User: Which surface of the bacterial FAD assembly factor SdhE does this antibody Fv cover?

Target: MQVRLADYPQLRKICWNRRADALLDGAEALALYERNWRHVEPEALDGAERRLIQQLADLYGGGVLNV

Starting Fv: VH: QVELVQSGAEVKKPGESLKISCKGSGYNFGSYSYGWVRQAPGKGLEWMGEINLLLGLTEYSPSFQGQVTISADKSISTAYLQWSSLKASDTAMYYCARLESEILAPEYWGQGTLVTVSS VL: DIALTQPASVSGSPGQSITISCTGTSSDDRLLDSVSWYQQHPGKAPKLMIYEVSNRSSGVSNRFSGSKSGNTASLTISGLQAEDEADYYCSSRDDKTFKSVFGGGTKLTVL

Predicted starting complex, target first:
Amino acid sequence: MQVRLADYPQLRKICWNRRADALLDGAEALALYERNWRHVEPEALDGAERRLIQQLADLYGGGVLNV
Amino acid sequence: QVELVQSGAEVKKPGESLKISCKGSGYNFGSYSYGWVRQAPGKGLEWMGEINLLLGLTEYSPSFQGQVTISADKSISTAYLQWSSLKASDTAMYYCARLESEILAPEYWGQGTLVTVSS
Amino acid sequence: DIALTQPASVSGSPGQSITISCTGTSSDDRLLDSVSWYQQHPGKAPKLMIYEVSNRSSGVSNRFSGSKSGNTASLTISGLQAEDEADYYCSSRDDKTFKSVFGGGTKLTVL
């Protein structure tokens, strides 16, 4: 799946060095979340971003989030 | 296939503690969120709160914040709802439900646990 | 906070169509974009019928359809059958606060 960086505040924050209109592959997006989870504020994730992370974990992470 | 099996009916007195359970099977339990729903006798459904096991987050409806504790034990695929001190007004049917990743609504429900609190 | 208002009861005859309304208290009708509908027979757990306004859950008859207009969501049951007699609840979830709410429920009677 494709992930638009501009739609997801925490992902945008951890990808500060990329264009806001960047499209990420879903597997890459999951890897970025897992690699940079220390910079994510989980309680501040909005509903859309929580659903994205769930979907990425289901599709690319075997239903788990390695953080 | 996805299944949620809840603990059996409870008859308690006011002031007693209680922990009821919801065991999931047929899927990776720790990958989902679980909500708890109360239904008082002859009344409608009330959302109590949820636990997101993937993210490790718990959210409560305002009416239930501080009134109950929602928790889980991933090692035994079980979610919990507990009270430290039951009231007669806690008499109700309690349902657990698994929230789906791609919709905003629980699709899979447990059979319910009837809790009766009376003197 | 959102509250959802449903009529207390509706009735219809076999073969008719009926509509159950679910009206939000907020002027922000985007909160109804997440509306779901549940059927509950006496003594049974609720069953998800419709999610995200108009999507039927797996195995749900196409006699059940959902829609919204402004701040009101609707569940329509066509070709009404005796087994449709149940309580029906709408529900919505606010993605910003992660709070879900149910409507008060509607008792459908098939006469």

Expert: It covers a mostly helical face, where target Arg50, Arg51, Gln54 and Asp58 lie beside a hydrophobic patch of Trp37, Leu45, Ile53, Ala57, Val64 and Leu65. Every structure and outcome here is computed, with no affinity measured. Binder residues are marked VH or VL and numbered sequentially along each chain.

User: What happens with VH p.Ser31Asn, VH p.Leu54Asp and VL p.Phe98Tyr?

Expert: The predicted effect is strongly negative. Originally, VH Ser31 hydrogen-bonds to target Gln54 and Gly63, VH Leu54 sits on the hydrophobic patch, and VL Phe98 rests against target Asp46, Gly47 and Arg50. The mutant cannot be placed reliably, and the swaps' separate effects are unclear.

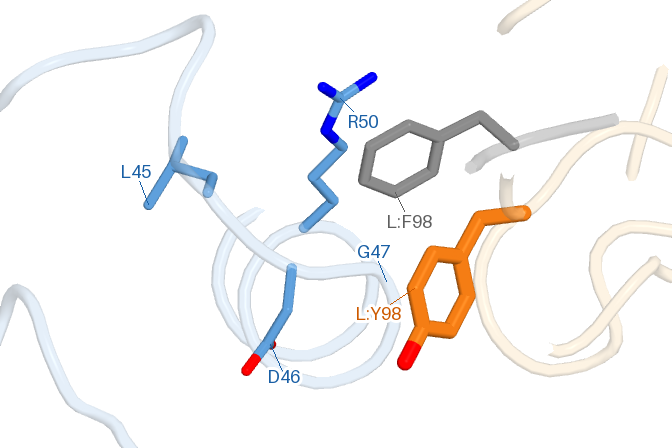
VL p.Phe98Tyr is overlaid near target Asp46, Gly47 and Arg50, with the old side chain gray, the new orange and target residues blue. The close-ups each come from a single predicted structure, whose polar contacts are dashed; the text goes by what most predictions agree on, which may be fewer bonds.

User: And VH p.Leu55Asp with VH p.Leu104Asp?

Expert: This mutant is predicted to bind far worse than the start. VH Leu55 originally meets target Trp37, Leu45 and Arg50, and VH Leu104 meets target Arg51. No dependable pose emerges, but nearby arginines apparently cannot compensate for replacing hydrophobic contact with carboxylates.

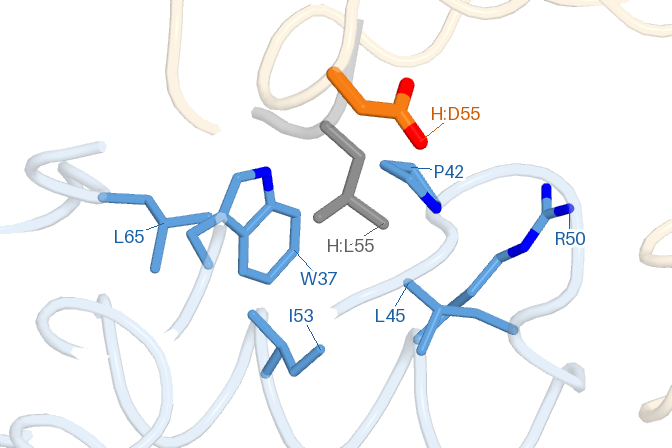
VH p.Leu55Asp is overlaid near target Trp37, Leu45 and Arg50.

User: What about VH p.Asn28Thr with VH p.Leu54Val?

Expert: The prediction is essentially unchanged, so the start stays. VH Thr28 gives up only glancing contacts. The shorter VH Val54 keeps target Gln54 but loses Ile53, Ala57, Val64 and Leu65, and VL Asp95 loses target Gly47. VH Leu55 picks up target Ile53, perhaps compensating.

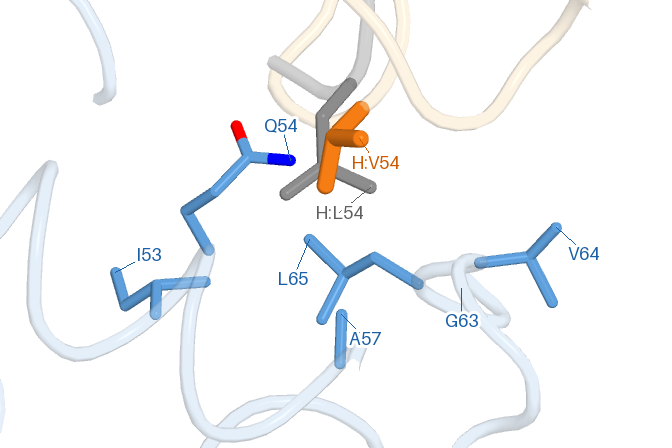
VH p.Leu54Val is shown with target Ile53, Gln54 and Val64.

User: How do VH p.Tyr32Trp, p.Leu57Met and p.Leu104Tyr fare together?

Expert: They come out behind in the prediction. Beforehand, VH Tyr32 grazes target Gln54, VH Leu57 lies against target Pro42, Glu43 and Arg50, and VH Leu104 touches target Arg51. Larger or longer side chains may fit poorly, but the new pose is too uncertain to tell.

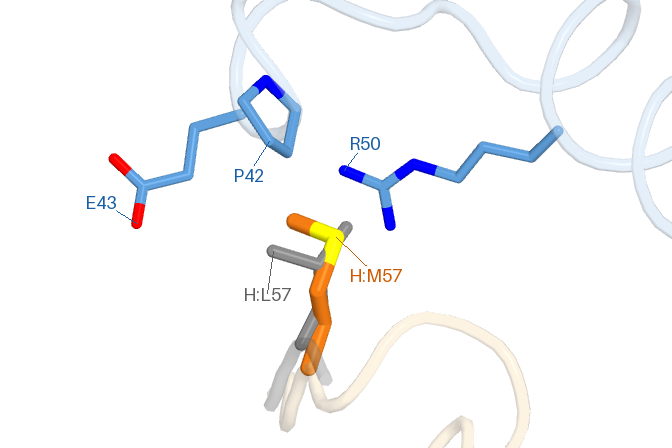
VH p.Leu57Met is shown with target Pro42, Glu43 and Arg50.

User: What does VH p.Leu54Asp do alone?

Expert: It gives a large predicted loss, with no reliable pose. The leucine contacts target Ile53, Gln54, Ala57, Val64 and Leu65. Aspartate there would probably have to shed water without finding a positive partner.

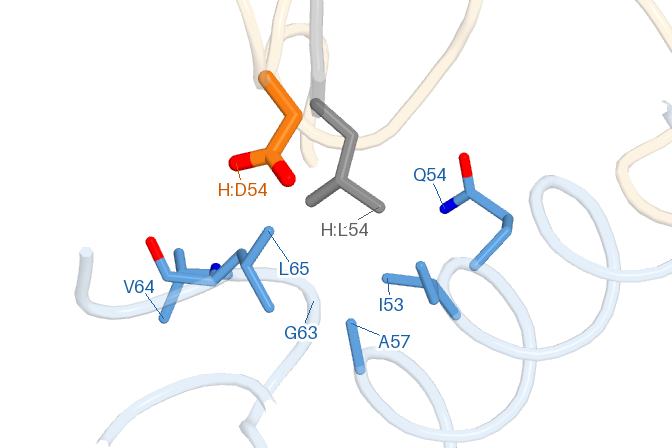
VH p.Leu54Asp is overlaid near target Ile53, Ala57, Val64 and Leu65.

User: And VH p.Ser101Arg, VH p.Glu102Pro and VL p.Asp95Thr?

Expert: The predicted effect is negative. At the start, VH Ser101 hydrogen-bonds to target Asp58, VH Glu102 brushes target Gln55, and VL Asp95 forms a salt bridge with target Arg51. The mutant's placement is uncertain, though threonine cannot keep that bridge and proline may constrain CDR-H3.

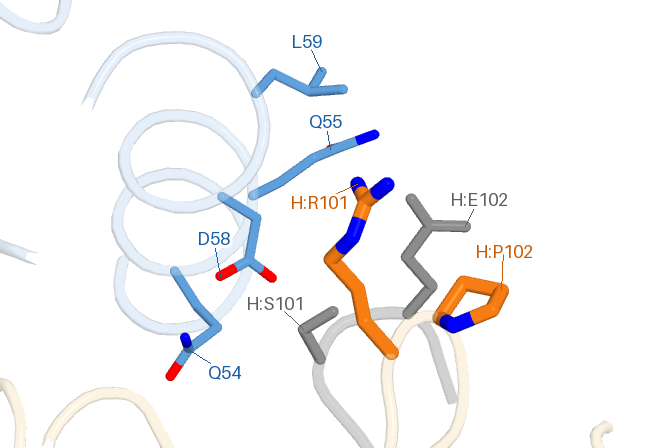
VH p.Ser101Arg and p.Glu102Pro are overlaid near target Gln54, Gln55 and Asp58.

User: What about VH p.Leu104Phe?

Expert: It is predicted to bind better and becomes the best design so far. Like the leucine, VH Phe104 lies against target Arg51, while VL Asp95 loses its packing against target Gly47. A flat aromatic ring plausibly suits arginine's planar, charged end. The earlier tyrosine here came with other swaps, so it does not test that idea cleanly.

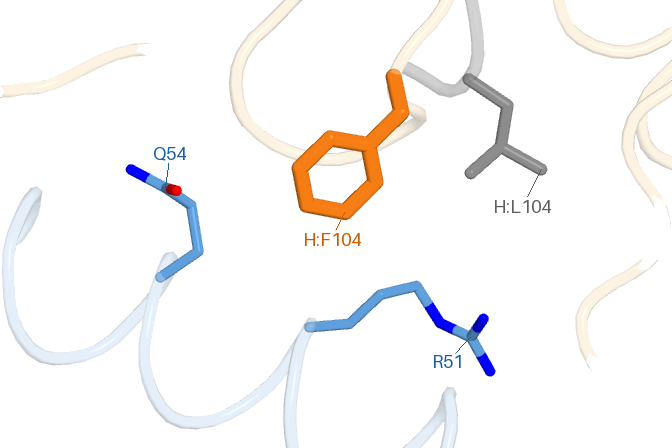
VH p.Leu104Phe is overlaid near target Arg51 and Gln54.

User: Suppose that design takes VH p.Glu102Ser, VL p.Asp29Val and VL p.Ser100Leu?

Expert: The result is a predicted gain, and all three carry forward. VH residue 102 only skims target Arg51 before and after, and neither VL position makes steady contact. VH Phe104 gains target Arg50 as VH Leu57 loses it. The benefit may be indirect, and no single swap can be credited.

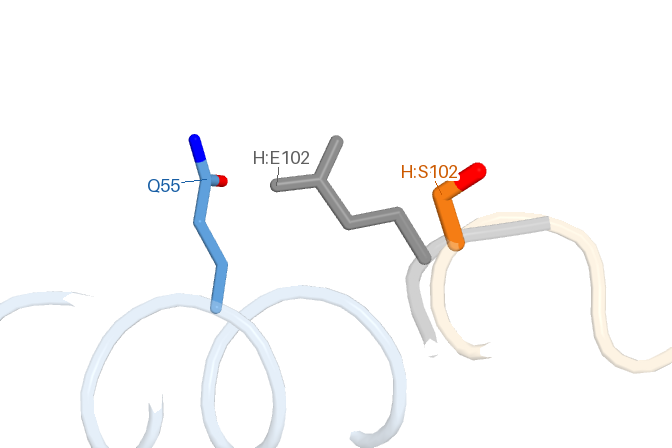
VH p.Glu102Ser is shown with target Gln55.

User: How about VH p.Leu54Phe with VH p.Ser101Asn?

Expert: The pair falls far behind the best design so far in the prediction. VH Phe54 keeps the leucine's partners and adds target Ile53, while VH Asn101 still meets target Gln54. VH Ser31 stops packing against target Gly63, but the contacts do not explain so large a drop.

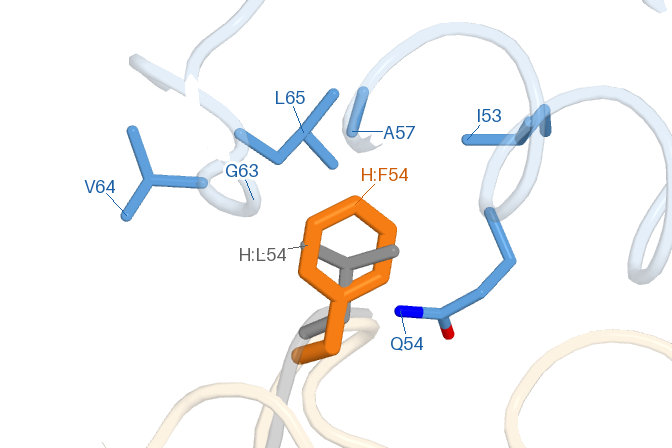
VH p.Leu54Phe is shown with target Ile53, Ala57 and Val64.

User: And VH p.Leu57His by itself?

Expert: It is predicted to bind far worse. Both side chains touch target Pro42 and Glu43, so the contacts offer no explanation. Possibly the more polar, rigid ring fits there less well than leucine.

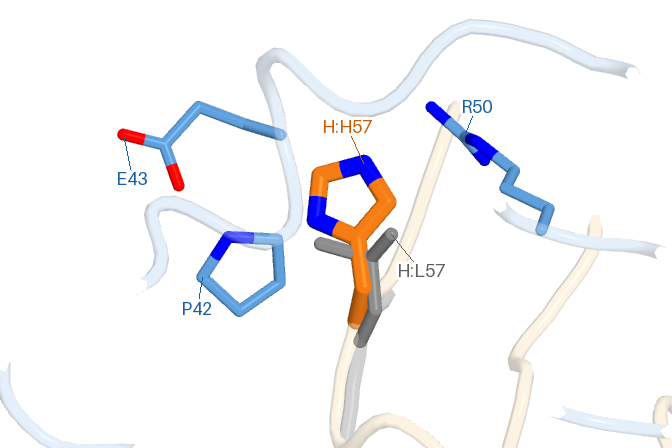
VH p.Leu57His is shown with target Pro42 and Glu43.

User: What does VH p.Leu55Lys do?

Expert: The predicted loss is large. The leucine nestles among target Trp37, Leu45, Arg50 and Ile53, whereas the mutant has no trustworthy pose. Lysine would bring charge into a greasy site beside an arginine. Together with the earlier aspartate mutant, this suggests that neither charge suits the position.

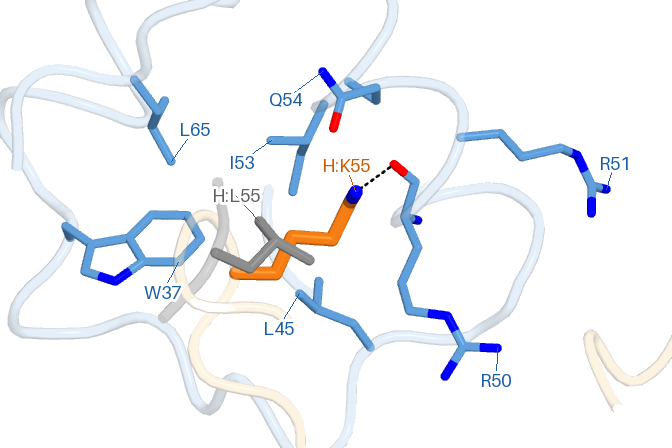
VH p.Leu55Lys is shown with target Trp37, Leu45, Arg50 and Ile53.

User: What about VH p.Ser31His with VH p.Phe104Gln?

Expert: Their predicted effect is strongly negative. VH His31 trades a hydrogen bond to target Gly63 for one to Asp58. VH Phe104 spans target Arg50, Arg51 and Gln54, but glutamine merely grazes Gln54. Losing the ring is a plausible cause, although the swaps are not separated.

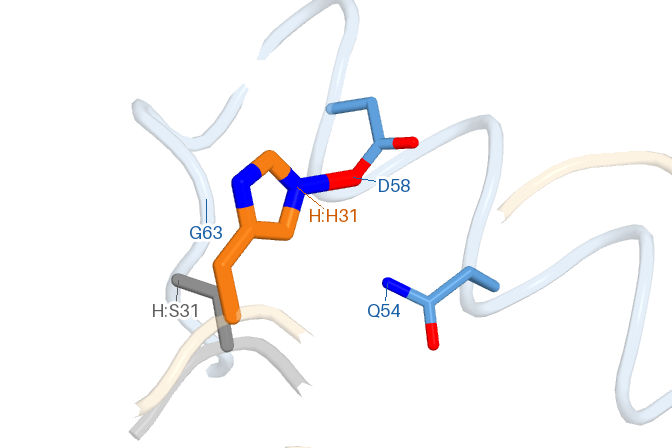
VH p.Ser31His is shown with target Gln54, Asp58 and Gly63.

User: And VH p.Leu54Val with VH p.Phe104Ser?

Expert: This mutant comes out far behind in the prediction. VH Val54 retains only target Gln54, and VH Ser104 makes no lasting contact. VH Asn52 gains a hydrogen bond to target Gln54 as VH Ser31 loses its own, and VH Leu55 leaves target Trp37. Valine was tolerated in another background, which points tentatively to the missing ring.

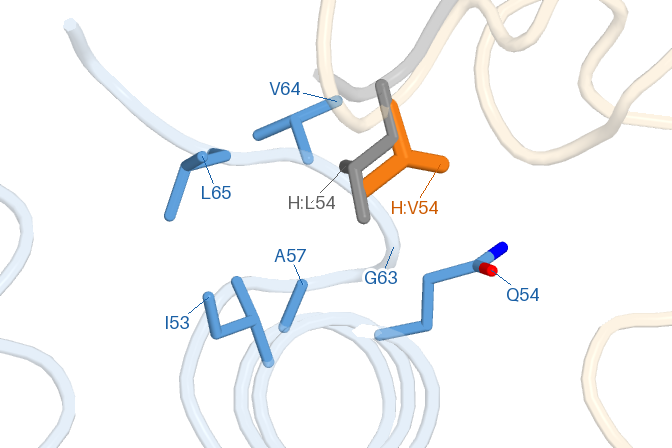
VH p.Leu54Val is shown with target Gln54, Ala57 and Leu65.

User: What if VH p.Asn28Glu accompanies VH p.Leu57His?

Expert: Predicted binding is far worse than for the best design so far. VH Glu28 loses faint contacts with target Gly62 and Val64, while VH His57 keeps target Pro42 and Glu43. Histidine alone already gives a large predicted loss, so it may account for this one.

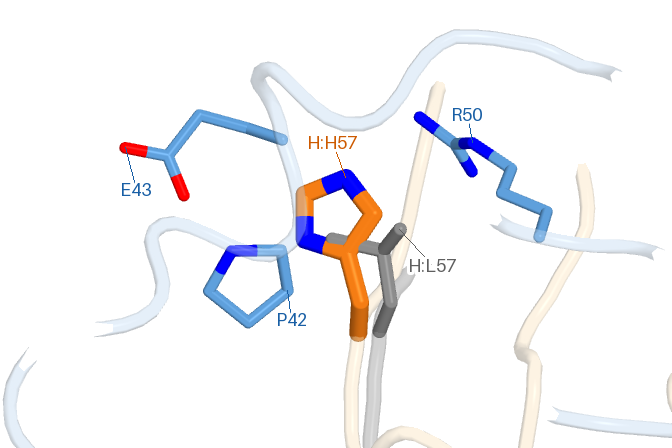
VH p.Leu57His is shown with target Pro42, Glu43 and Arg50.

User: How do VH p.Glu100Met and p.Ile103Leu fare?

Expert: They come out ahead in the prediction, and both are kept. VH residue 100 has no steady target contact in either form, and VH residue 103 still just brushes target Arg51. Nearby, VH Ser101 shifts from packing against target Gln54 to hydrogen-bonding with it. The pair may subtly reposition CDR-H3.

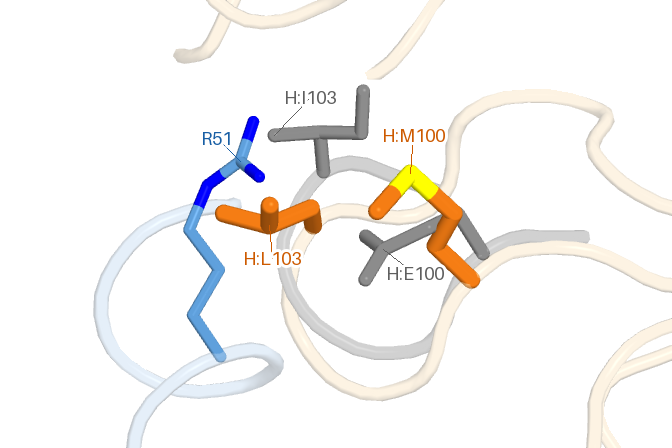
VH p.Ile103Leu and p.Glu100Met are shown with target Arg51.

User: And VH p.Leu54His with VH p.Ser101Arg?

Expert: That brings a large predicted loss. VH His54 loses target Ala57 but hydrogen-bonds to the backbone of target Leu65. VH Arg101 replaces hydrogen bonds to target Gln54 and Asp58 with packing and a salt bridge, respectively. Meanwhile VH Ser31 loses its hold on target Gln54 and Gly63, which may outweigh the new interactions.

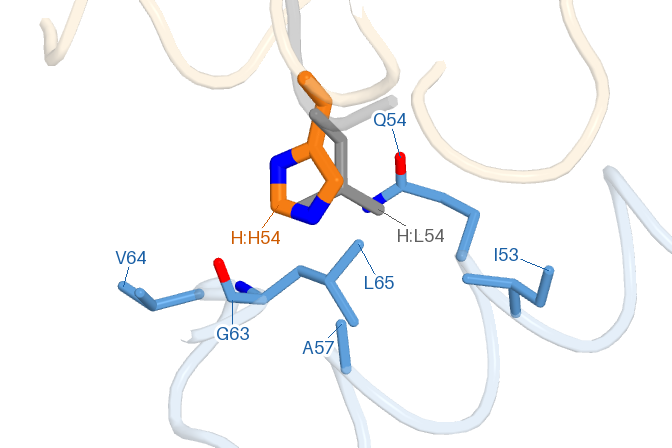
VH p.Leu54His is shown with target Gln54, Ala57 and Leu65.

User: Which design is best overall?

Expert: It combines VH p.Glu100Met, p.Glu102Ser, p.Ile103Leu and p.Leu104Phe with VL p.Asp29Val and p.Ser100Leu. It is predicted to bind far better than the start, with a confidently modelled interface.

Final Fv: VH: QVELVQSGAEVKKPGESLKISCKGSGYNFGSYSYGWVRQAPGKGLEWMGEINLLLGLTEYSPSFQGQVTISADKSISTAYLQWSSLKASDTAMYYCARLMSSLFAPEYWGQGTLVTVSS VL: DIALTQPASVSGSPGQSITISCTGTSSDVRLLDSVSWYQQHPGKAPKLMIYEVSNRSSGVSNRFSGSKSGNTASLTISGLQAEDEADYYCSSRDDKTFKLVFGGGTKLTVL

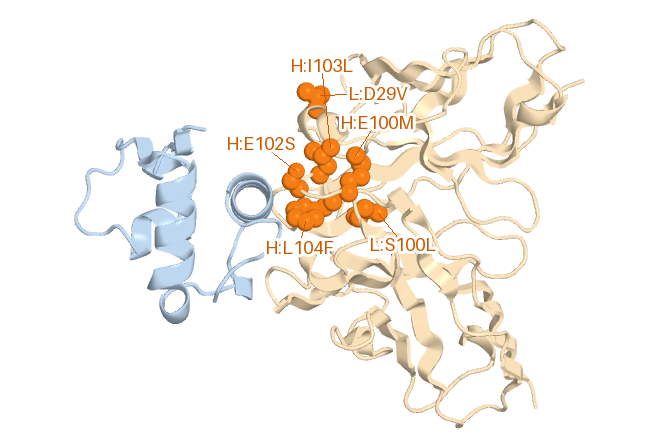
The final complex shows the target in pale blue, the binder in pale orange and side chains that differ from the start as orange spheres.

User: What does this target want from a binder?

Expert: The predictions favor leucines at VH 54 and 55 over the hydrophobic patch, and at VH 57 against target Pro42 and Glu43. Around the arginines they favor rings and acids: VH Phe104 covers target Arg50 and Arg51, VL Phe98 meets target Gly47 and Arg50, and VH Glu59 and VL Asp95 form salt bridges with target Arg50 and Arg51, respectively. Of these rings and acids, only VH Phe104 is tested alone.

Small polar residues complete the modelled interface. VH Ser31 hydrogen-bonds to target Gln54 and Gly63, VH Ser101 to target Gln54 and Asp58, and the backbone of VH Ser102 to target Arg51.

The predictions disfavor aspartate at VH 54, charge at VH 55 and histidine at VH 57. Less directly, combined swaps argue against enlarging VH Ser31 or Ser101, or replacing the ring at VH 104 with a smaller polar side chain.